Antibody Fv substitutions against RNA polymerase sigma factor SigA

The target, SigA from Bacillaceae (possibly a single domain): MFDTEEFYLKEVEKNKHLMHYEKLLIVLSKSGYSKAKFKLGQARQELVISITLEYLGSGLSFIDLINEANLGLMRGIEEINKLSDNDELDEHLKPFIHLSLQKALSHLKKQ

The starting Fv, numbered sequentially along each chain: VH: EVQLLQSGAELVRPGALVKLSCKASGFTSNNYYIHWVKQRPEQGLEWFGWIYPGYGLTIYDPKFQGKASITADTSSNTAYLQLSSLTSEDTAVYYCAGGWISGSDMQYWGQGTSVTVSS VL: DVLMTQTPLSLPVSLGDQASISCRSSQSLFYRLASLLLEWYLQKPGQSPKLLIYKASNRASGVPDRFSGSGSGTDFTLKISRVEAEDLGVYYCFQRLRRQHTFGGGTKLEIK

A model of the two together, with the target as the first chain:
């Protein structure tokens, strides 16, 4: 039986090489190339993981939190044209990820 | 150059409320965190929570939820820590810390604000 | 609750010595990921804390290369290859895990 968390982490390791192309992926993403946006998301999973760990024990499993965090990540990448030259990519993405996680957890609490 | 400037020392009575400020300068956007950290006399550091002022997002340590309220005013680049129902346990130096560059959210630290709760 | 246990509590050294400070997290379930959120801080006497190391092993800007961090899982180490007078103070590890981000109890680096 496969551990879903272990499988996800192995995929993250396989995609770490994409970090070497971050500048190119940003340029292509700003130009509207969907494949570049997807690859940029694959390259930023350590950021997703680091933020997700702050929400452990909140009522959602690690994988469910990862899924919600990735929705936020994708929203931030869709807004990539708002990334200013003075901002780092991670600082642009972090609030989108946190917002998605907090929204998901707030819906859970309405029960 | 990023700087965090905190408000002056406070002497307050038990049961009172105090509001501390942390003015940020040198950040080029609203994409930064402000953390609050407590240090009791001759004690270690204790984290309260953070705020992301640009989006009004907060996280609190559950132990301090209800005791502490973290807010911000983006027009003045100032974060606030409000402490309620003060006791002698709240006598401490309170630091704000922030960051938005590469890998850590607490790269820059304010000078600290001393709060003394005197009965 | 996440507990961060630092050892030793006090570390007397002579200038030029190597120093080693240990930090152990009570949270073993996520040992592979713990290094992503593990940081080291130095608080010199009368000063605010300063970031030294983030993600367990990355030096912050301006931190000399005599400082190195290592470890994974639950066990982390900060090493100073040759202690200088400016390195004296209290060292804290810090882990952002769950909503209870936790500092270790501190290790005071002091002259013998």
């Amino acid at each position: 039986m496969f551990d879903t968390e272990e499988f996800y982490l192995k995929e993250v390791e396989k995609n770490k090489h994409l970090m070497h192309y971050e500048k190119l992926l940003i340029v292509l993403s700003k130009s509207g190339y969907s494949k570049a946006k997807f690859k940029l998301g694959q390259a930023r999973q350590e950021l997703v993981i680091s933020i997700t760990l702050e929400y452990l024990g909140s009522g959602l499993s690690f994988i469910d939190l990862i899924n919600e965090a990735n929705l936020g990540l994708m929203r931030g990448i869709e807004e990539i044209n708002k990334l200013s030259d003075n901002d780092e990519l991670d600082e642009h993405l972090k609030p989108f990820i946190h917002l998605s996680l907090q929204k998901a957890l707030s819906h859970l609490k309405k029960q | 150059e990023v700087q965090l400037l905190q408000s002056g020392a406070e002497l307050v009575r038990p049961g009172a409320l105090v509001k501390l400020s942390c003015k940020a300068s040198g950040f080029t956007s609203n994409n930064y965190y402000i953390h609050w950290v407590k240090q009791r006399p001759e004690q270690g550091l204790e984290w309260f929570g953070w705020i992301y002022p640009g989006y009004g997002l907060t996280i609190y340590d559950p132990k301090f939820q209800g005791k502490a309220s973290i807010t911000a005013d983006t027009s003045s680049n100032t974060a606030y820590l409000q402490l309620s129902s003060l006791t002698s346990e709240d006598t401490a130096v309170y630091y704000c810390a922030g960051g938005w560059i590469s890998g850590s959210d607490m790269q820059y630290w304010g000078q600290g604000t001393s709060v003394t709760v005197s009965s | 609750d996440v507990l961060m246990t630092q050892t030793p509590l006090s570390l007397p050294v002579s200038l030029g010595d190597q120093a080693s400070i240990s930090c152990r997290s009570s949270q073993s379930l996520f040992y592979r990921l713990a290094s992503l959120l593990l940081e080291w801080y130095l608080q010199k006497p009368g000063q605010s804390p300063k970031l030294l190391i983030y993600k367990a092993s990355n030096r912050a800007s301006g931190v000399p290369d005599r400082f190195s961090g290592s470890g994974s899982g639950t066990d982390f180490t900060l090493k100073i290859s040759r202690v200088e007078a400016e390195d004296l103070g209290v060292y804290y590890c810090f882990q952002r895990l769950r909503r209870q981000h936790t500092f270790g109890g501190g290790t005071k680096l002091e002259i013998k």

All structures and outcomes here were predicted by a model, and none was measured in an experiment.

Round 1. Heavy L57->I and light F30->L sent computed binding far below that of the starting design, the first reference. In CDR-H2, heavy L57 had rested against target P95, H98 and L99, while light F30 in CDR-L1 lay against target L56. Earlier branching at one site or the lost ring at the other may have spoiled the fit, but the variant could not be placed reliably enough to tell.

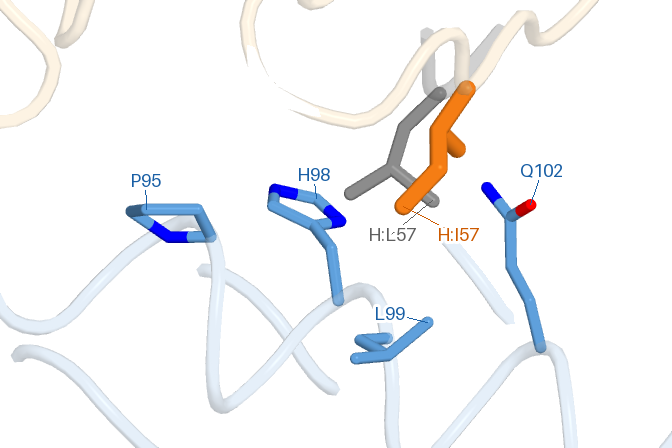
Heavy L57->I, overlaid on the earlier pose near target P95, H98, L99 and Q102, with the old side chain gray, the new one orange and target residues blue. Here and below, any dashes link polar atoms that lie close in one sampled model; some don't hold up in repeat predictions, and the text doesn't count them.

Round 2. With heavy Y55->R, L57->F and T58->M, all in CDR-H2, the Fv was much less likely to bind, by the model. Heavy Y55 and L57 had shared target P95, and the backbone of heavy T58 had hydrogen-bonded to target Q102. The new pose was uncertain, but a charge and a bulkier ring plausibly suited this largely nonpolar stretch of helix poorly.

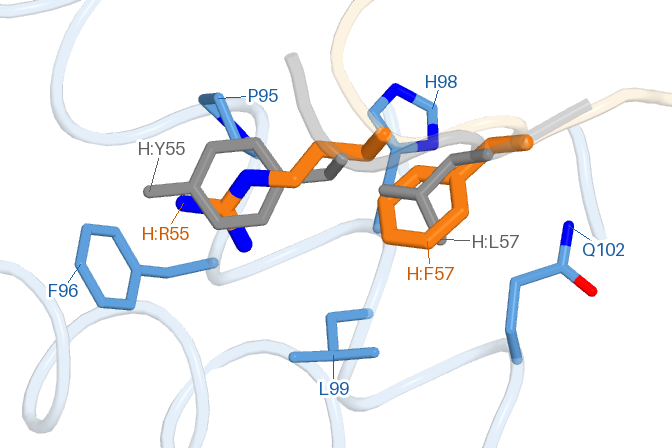
Heavy L57->F and Y55->R beside target P95, F96, H98, L99 and Q102.

Round 3. Heavy W50->V, heavy Y55->I and light L33->I made the modelled interaction much weaker. Heavy W50 had leaned on target H98, heavy Y55 on target P95, and light L33 on target L9 and I49. No dependable pose emerged. The loss of two broad aromatic faces from CDR-H2 seemed a likelier cause than the exchange of leucine for its isomer.

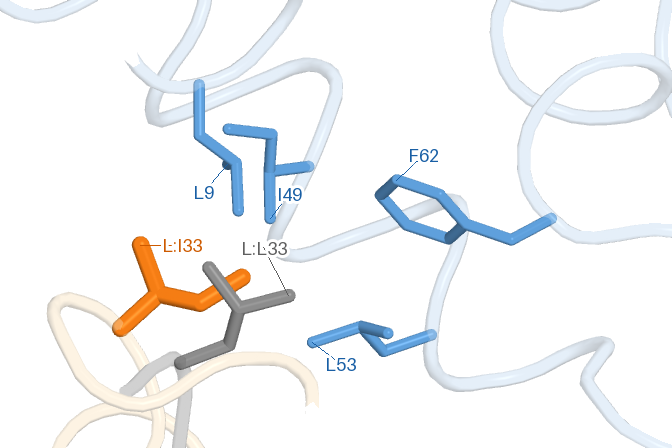
Light L33->I among target L9, I49, L53 and F62.

Round 4. After heavy Y55->G and light L36->M, computed binding went down sharply. Glycine left nothing to cover target P95, and a more flexible methionine replaced the leucine that had met target E46 and I49. The new contacts could not be read. Proline stacks well against aromatic rings, so heavy Y55 may have mattered, although it was never changed alone.

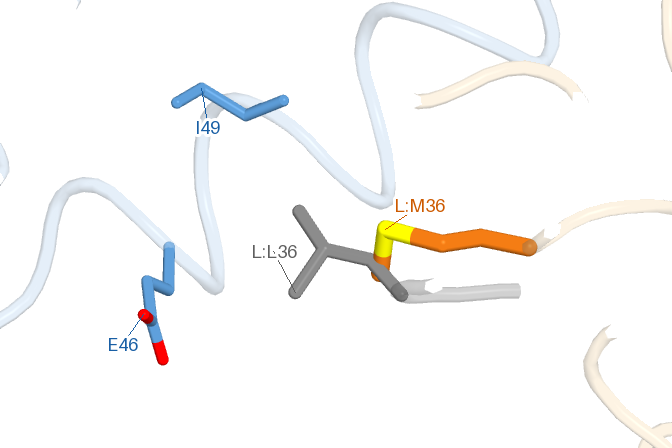
Light L36->M next to target E46 and I49.

Round 5. Light L37->M and R98->K left the design far less likely to bind, by the model. Light L37 had sat against target S50 and L53. In CDR-L3, light R98 had made a backbone-to-backbone hydrogen bond with target L53 and touched target L56. Lysine kept the charge, so the longer methionine may have been an awkward fit against the helix, but without a trustworthy pose that remained a guess.

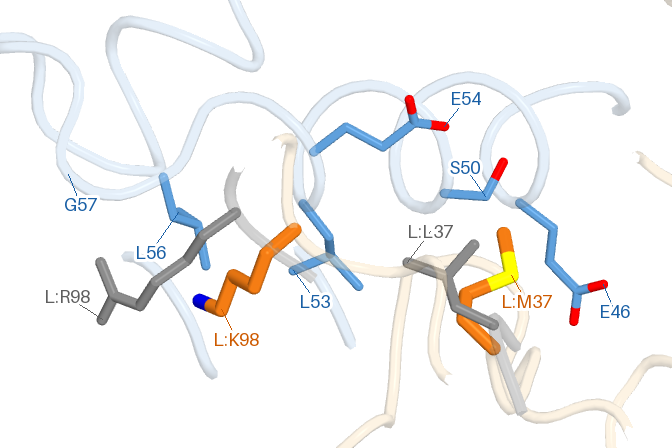
Light R98->K and L37->M, overlaid on the earlier pose by target E46, S50, L53, E54, L56 and G57.

Round 6. The modelled interaction weakened greatly with heavy Y52->F, light L36->F and light R99->D. Heavy Y52, against target P95, lost its hydroxyl, and light L36, against target E46 and I49, became bulkier. Light R99 had bonded to target E54 backbone to backbone, so aspartate could have traded repulsion from target K109 for repulsion from E54. The model found no convincing placement, and the three effects could not be separated.

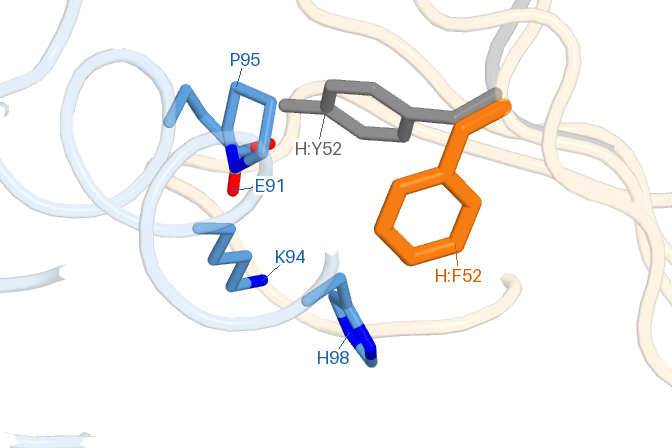
Heavy Y52->F, overlaid on the earlier pose near target E91, K94, P95 and H98.

Round 7. Heavy T28->S, heavy N31->D and light L33->D lowered computed binding by a wide margin. In CDR-H1, heavy T28 had touched target N86 and heavy N31 had touched target E91. The pose was again unreliable, but both aspartates looked costly, one facing a glutamate and the other replacing a leucine on the hydrophobic patch of target L9 and I49.

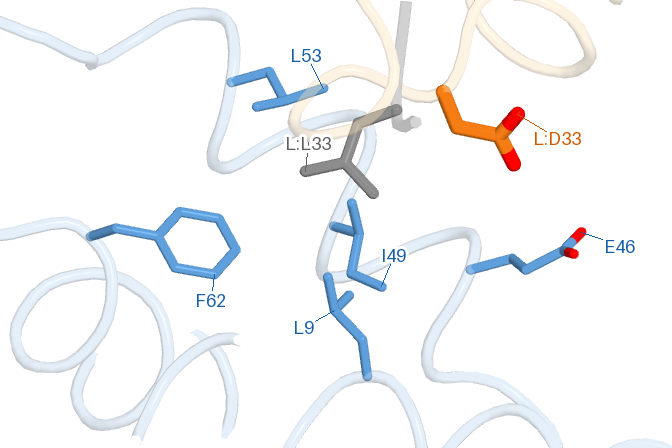
Light L33->D, overlaid on the earlier pose among target L9, E46, I49, L53 and F62.

Round 8. With heavy W100->R and I101->V in CDR-H3, computed binding went up, and this design became the reference. The tryptophan had lain against target N86 and E91. The arginine stayed against E91 and formed salt bridges with it and with target D87. Heavy V101 only grazed target E91 and K94, much as isoleucine had grazed E91, and heavy D105 no longer sat unfavorably close to E91. Better charge matching on this acidic patch was the likely explanation, though neither substitution was tested alone.

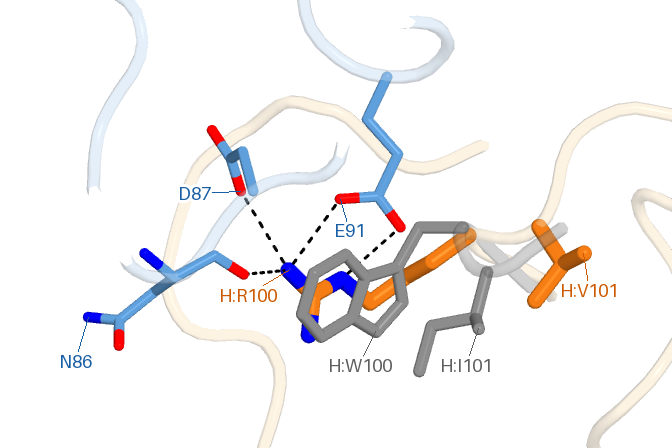
Heavy W100->R and I101->V facing target N86, D87 and E91.

Round 9. Heavy S29->K, heavy Y33->T and light R96->K left computed binding about where it was, and the reference stayed. Heavy position 29 lost a faint contact with target D87, and heavy position 33 lost its hydrogen bond to target H98. Light K96 only brushed target E54, where arginine had made a salt bridge. A new bridge from light K55 to target E46 may have compensated, or the lost contacts may have been worth little.

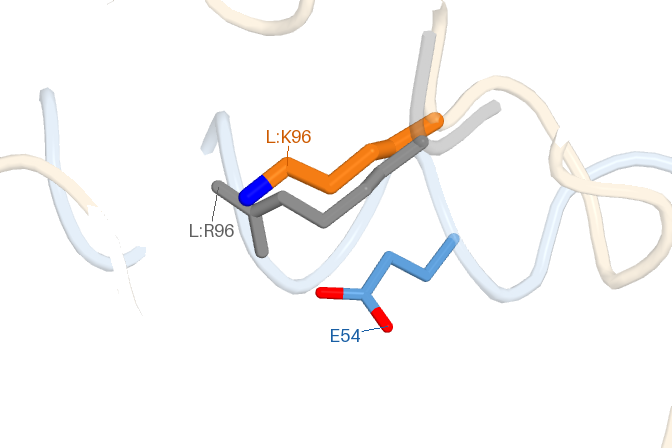
Light R96->K beside target E54.

Round 10. Light R96->P and R98->S made the Fv much less likely to bind, by the model. These CDR-L3 arginines had supplied, respectively, the salt bridge to target E54 and the contacts with target L53 and L56. Removing both while adding a rigid proline may have unsettled the loop in this particular design, but the predicted complex was too uncertain to show it.

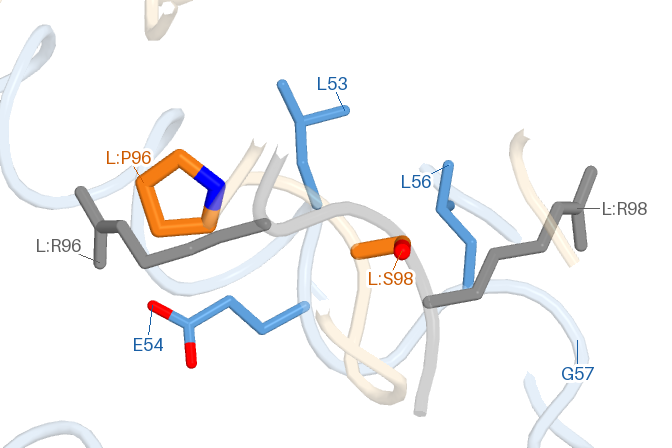
Light R98->S and R96->P, overlaid on the earlier pose near target L53, E54, L56 and G57.

Round 11. The modelled interaction held roughly steady with heavy N31->Y, light L33->I and light H101->N, which were not kept. Heavy Y31 reached target D87 as well as E91, while light I33 kept target I49 but lost L9. Light N101 let go of target E54, which light R96 now lay against and heavy D105 no longer crowded. Small gains and losses may have cancelled. The tolerance of light I33 here pointed to the heavy substitutions as the trouble in round 3.

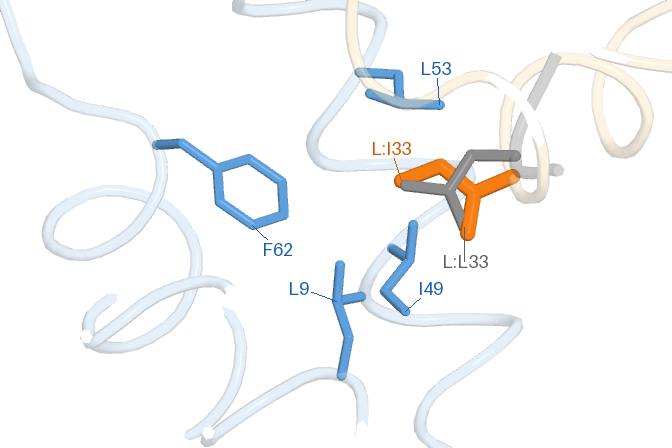
Light L33->I with target L9, I49, L53 and F62.

Round 12. Light L37->V, L97->V and R98->S strengthened the modelled interaction and were carried into a new reference. Light V37 kept the contacts with target S50 and L53. Light V97 only skimmed target L53 and L56, where leucine had pressed on L53, and light S98 lost L56 but kept the backbone bond to L53. Heavy Y52 gained a hydrogen bond to the backbone of target E91, while the salt bridges from heavy R100 to target E91 and light R96 to target E54 disappeared. Smaller side chains may have let the Fv settle better, but the contacts did not clearly explain the gain.

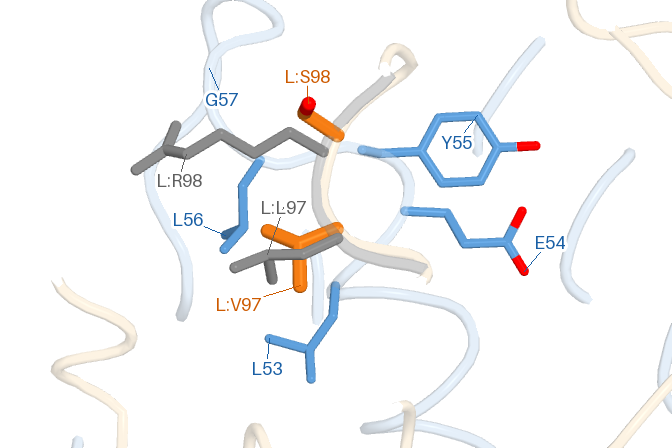
Light R98->S and L97->V along target L53, E54, Y55, L56 and G57.

Round 13. With light R96->P and R99->A, the design was about as likely to bind, by the model, and the reference stood. Proline, like arginine before it, made only glancing contact with target L53 and E54. Light A99 made a backbone-to-backbone hydrogen bond with target E54, which arginine had merely brushed. Light P96 and S98 coexisted here without penalty, so their cost in round 10 apparently depended on the surrounding residues.

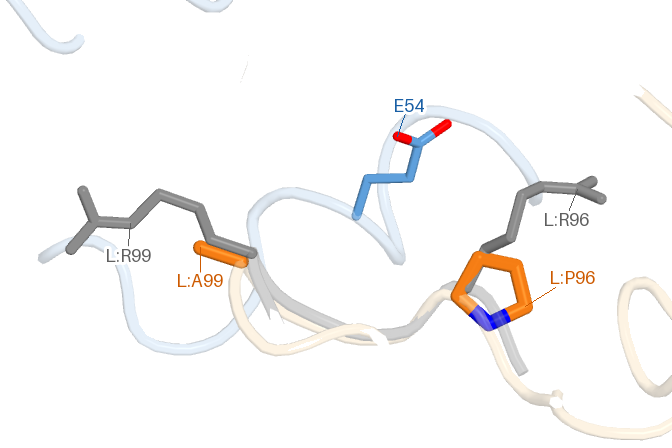
Light R96->P and R99->A near target E54.

Round 14. Heavy T58->L, light L29->R and light F30->Y brought no real change in computed binding and were dropped. Heavy L58 kept the hydrogen bond to target Q102, as a backbone contact could. Neither light position had held a steady contact in the reference. Now light R29 formed a salt bridge with target E5, and light Y30 hydrogen-bonded to E5 and nestled against target L56 and F62. Why these additions earned nothing was unclear.

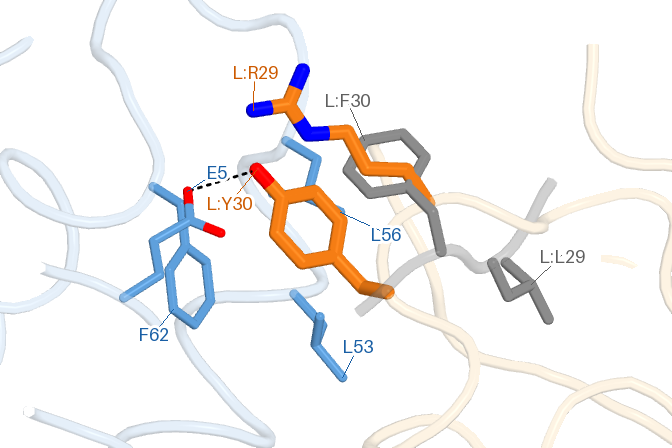
Light F30->Y and L29->R with target E5, L53, L56 and F62.

Round 15. Computed binding went down with heavy L57->F and S102->N. Leucine had covered target P95 and L99, whereas phenylalanine left P95 and lay against target H98, L99 and Q102. Heavy N102 lost a marginal contact with target D90, and the bond from heavy Y52 to the target E91 backbone vanished. The larger ring may have shifted CDR-H2 along the helix, which would also fit round 2.

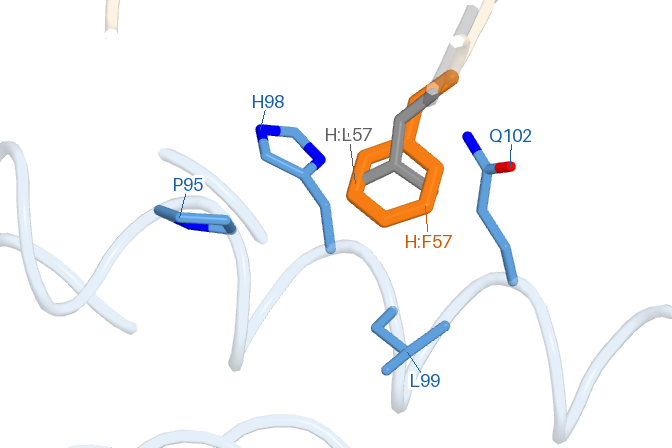
Heavy L57->F against target P95, H98, L99 and Q102.

Round 16. Heavy T58->L and light R96->P left the modelled interaction essentially unchanged and were not adopted. The heavy backbone still bonded to target Q102, and light position 96 still only grazed target L53 and E54, suggesting that neither side chain contributed much. Heavy R100 regained its salt bridge with target E91 without evident benefit.

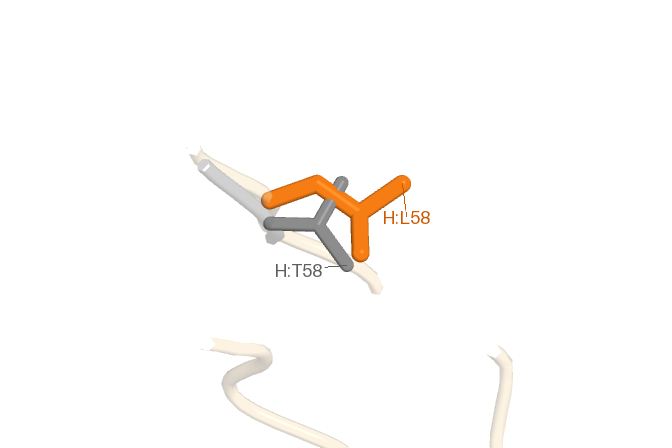
Heavy T58->L, with no target residue near enough to be drawn.

The best design was the reference from round 12, carrying heavy W100->R and I101->V with light L37->V, L97->V and R98->S. By the model it was far more likely to bind than the start, although its interface was predicted with only moderate confidence.

Its sequence: VH: EVQLLQSGAELVRPGALVKLSCKASGFTSNNYYIHWVKQRPEQGLEWFGWIYPGYGLTIYDPKFQGKASITADTSSNTAYLQLSSLTSEDTAVYYCAGGRVSGSDMQYWGQGTSVTVSS VL: DVLMTQTPLSLPVSLGDQASISCRSSQSLFYRLASLVLEWYLQKPGQSPKLLIYKASNRASGVPDRFSGSGSGTDFTLKISRVEAEDLGVYYCFQRVSRQHTFGGGTKLEIK

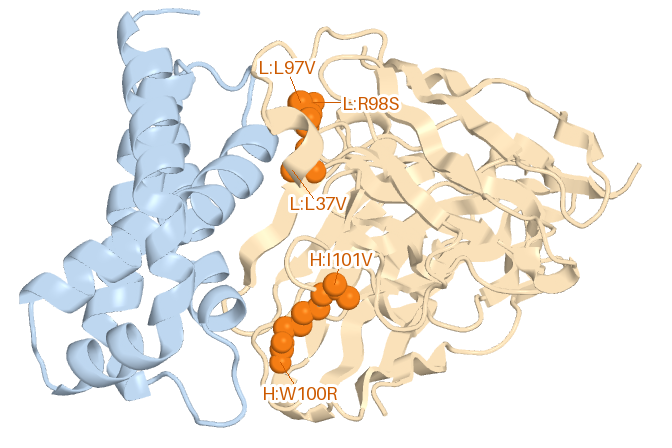
The whole final complex, with the target pale blue, the Fv pale orange and the side chains that differ from the start as orange spheres.

On the target helix from E91 to Q102, the predictions favored aromatic and hydrophobic cover: heavy Y33 and W50 at target H98, heavy Y52 and Y55 at target P95, and heavy L57 across target P95 and L99. Heavy Y52 also offered its hydroxyl to the target E91 backbone, and heavy D105 paired with target K94. Near acidic target D87 and E91, they favored polar heavy S29 and N31 and the pairing of heavy R100 with V101, though the arginine was not a firm contact in the final model.

On the target helix from E46 to E54, they favored aliphatic side chains at light 33, 36 and 37, with heavy W50 and light H101 hydrogen-bonding to target E54. Compact light V37, V97 and S98 did well as a set. Heavy 58 and light 98 bonded through their backbones, and the arginines at light 96 and 99 were dispensable once that set was in place. The predictions argued against replacing heavy Y55, heavy L57 or light L36, and against aspartate facing the target's acidic or hydrophobic patches, with the caution that each of these was only ever tried alongside other substitutions.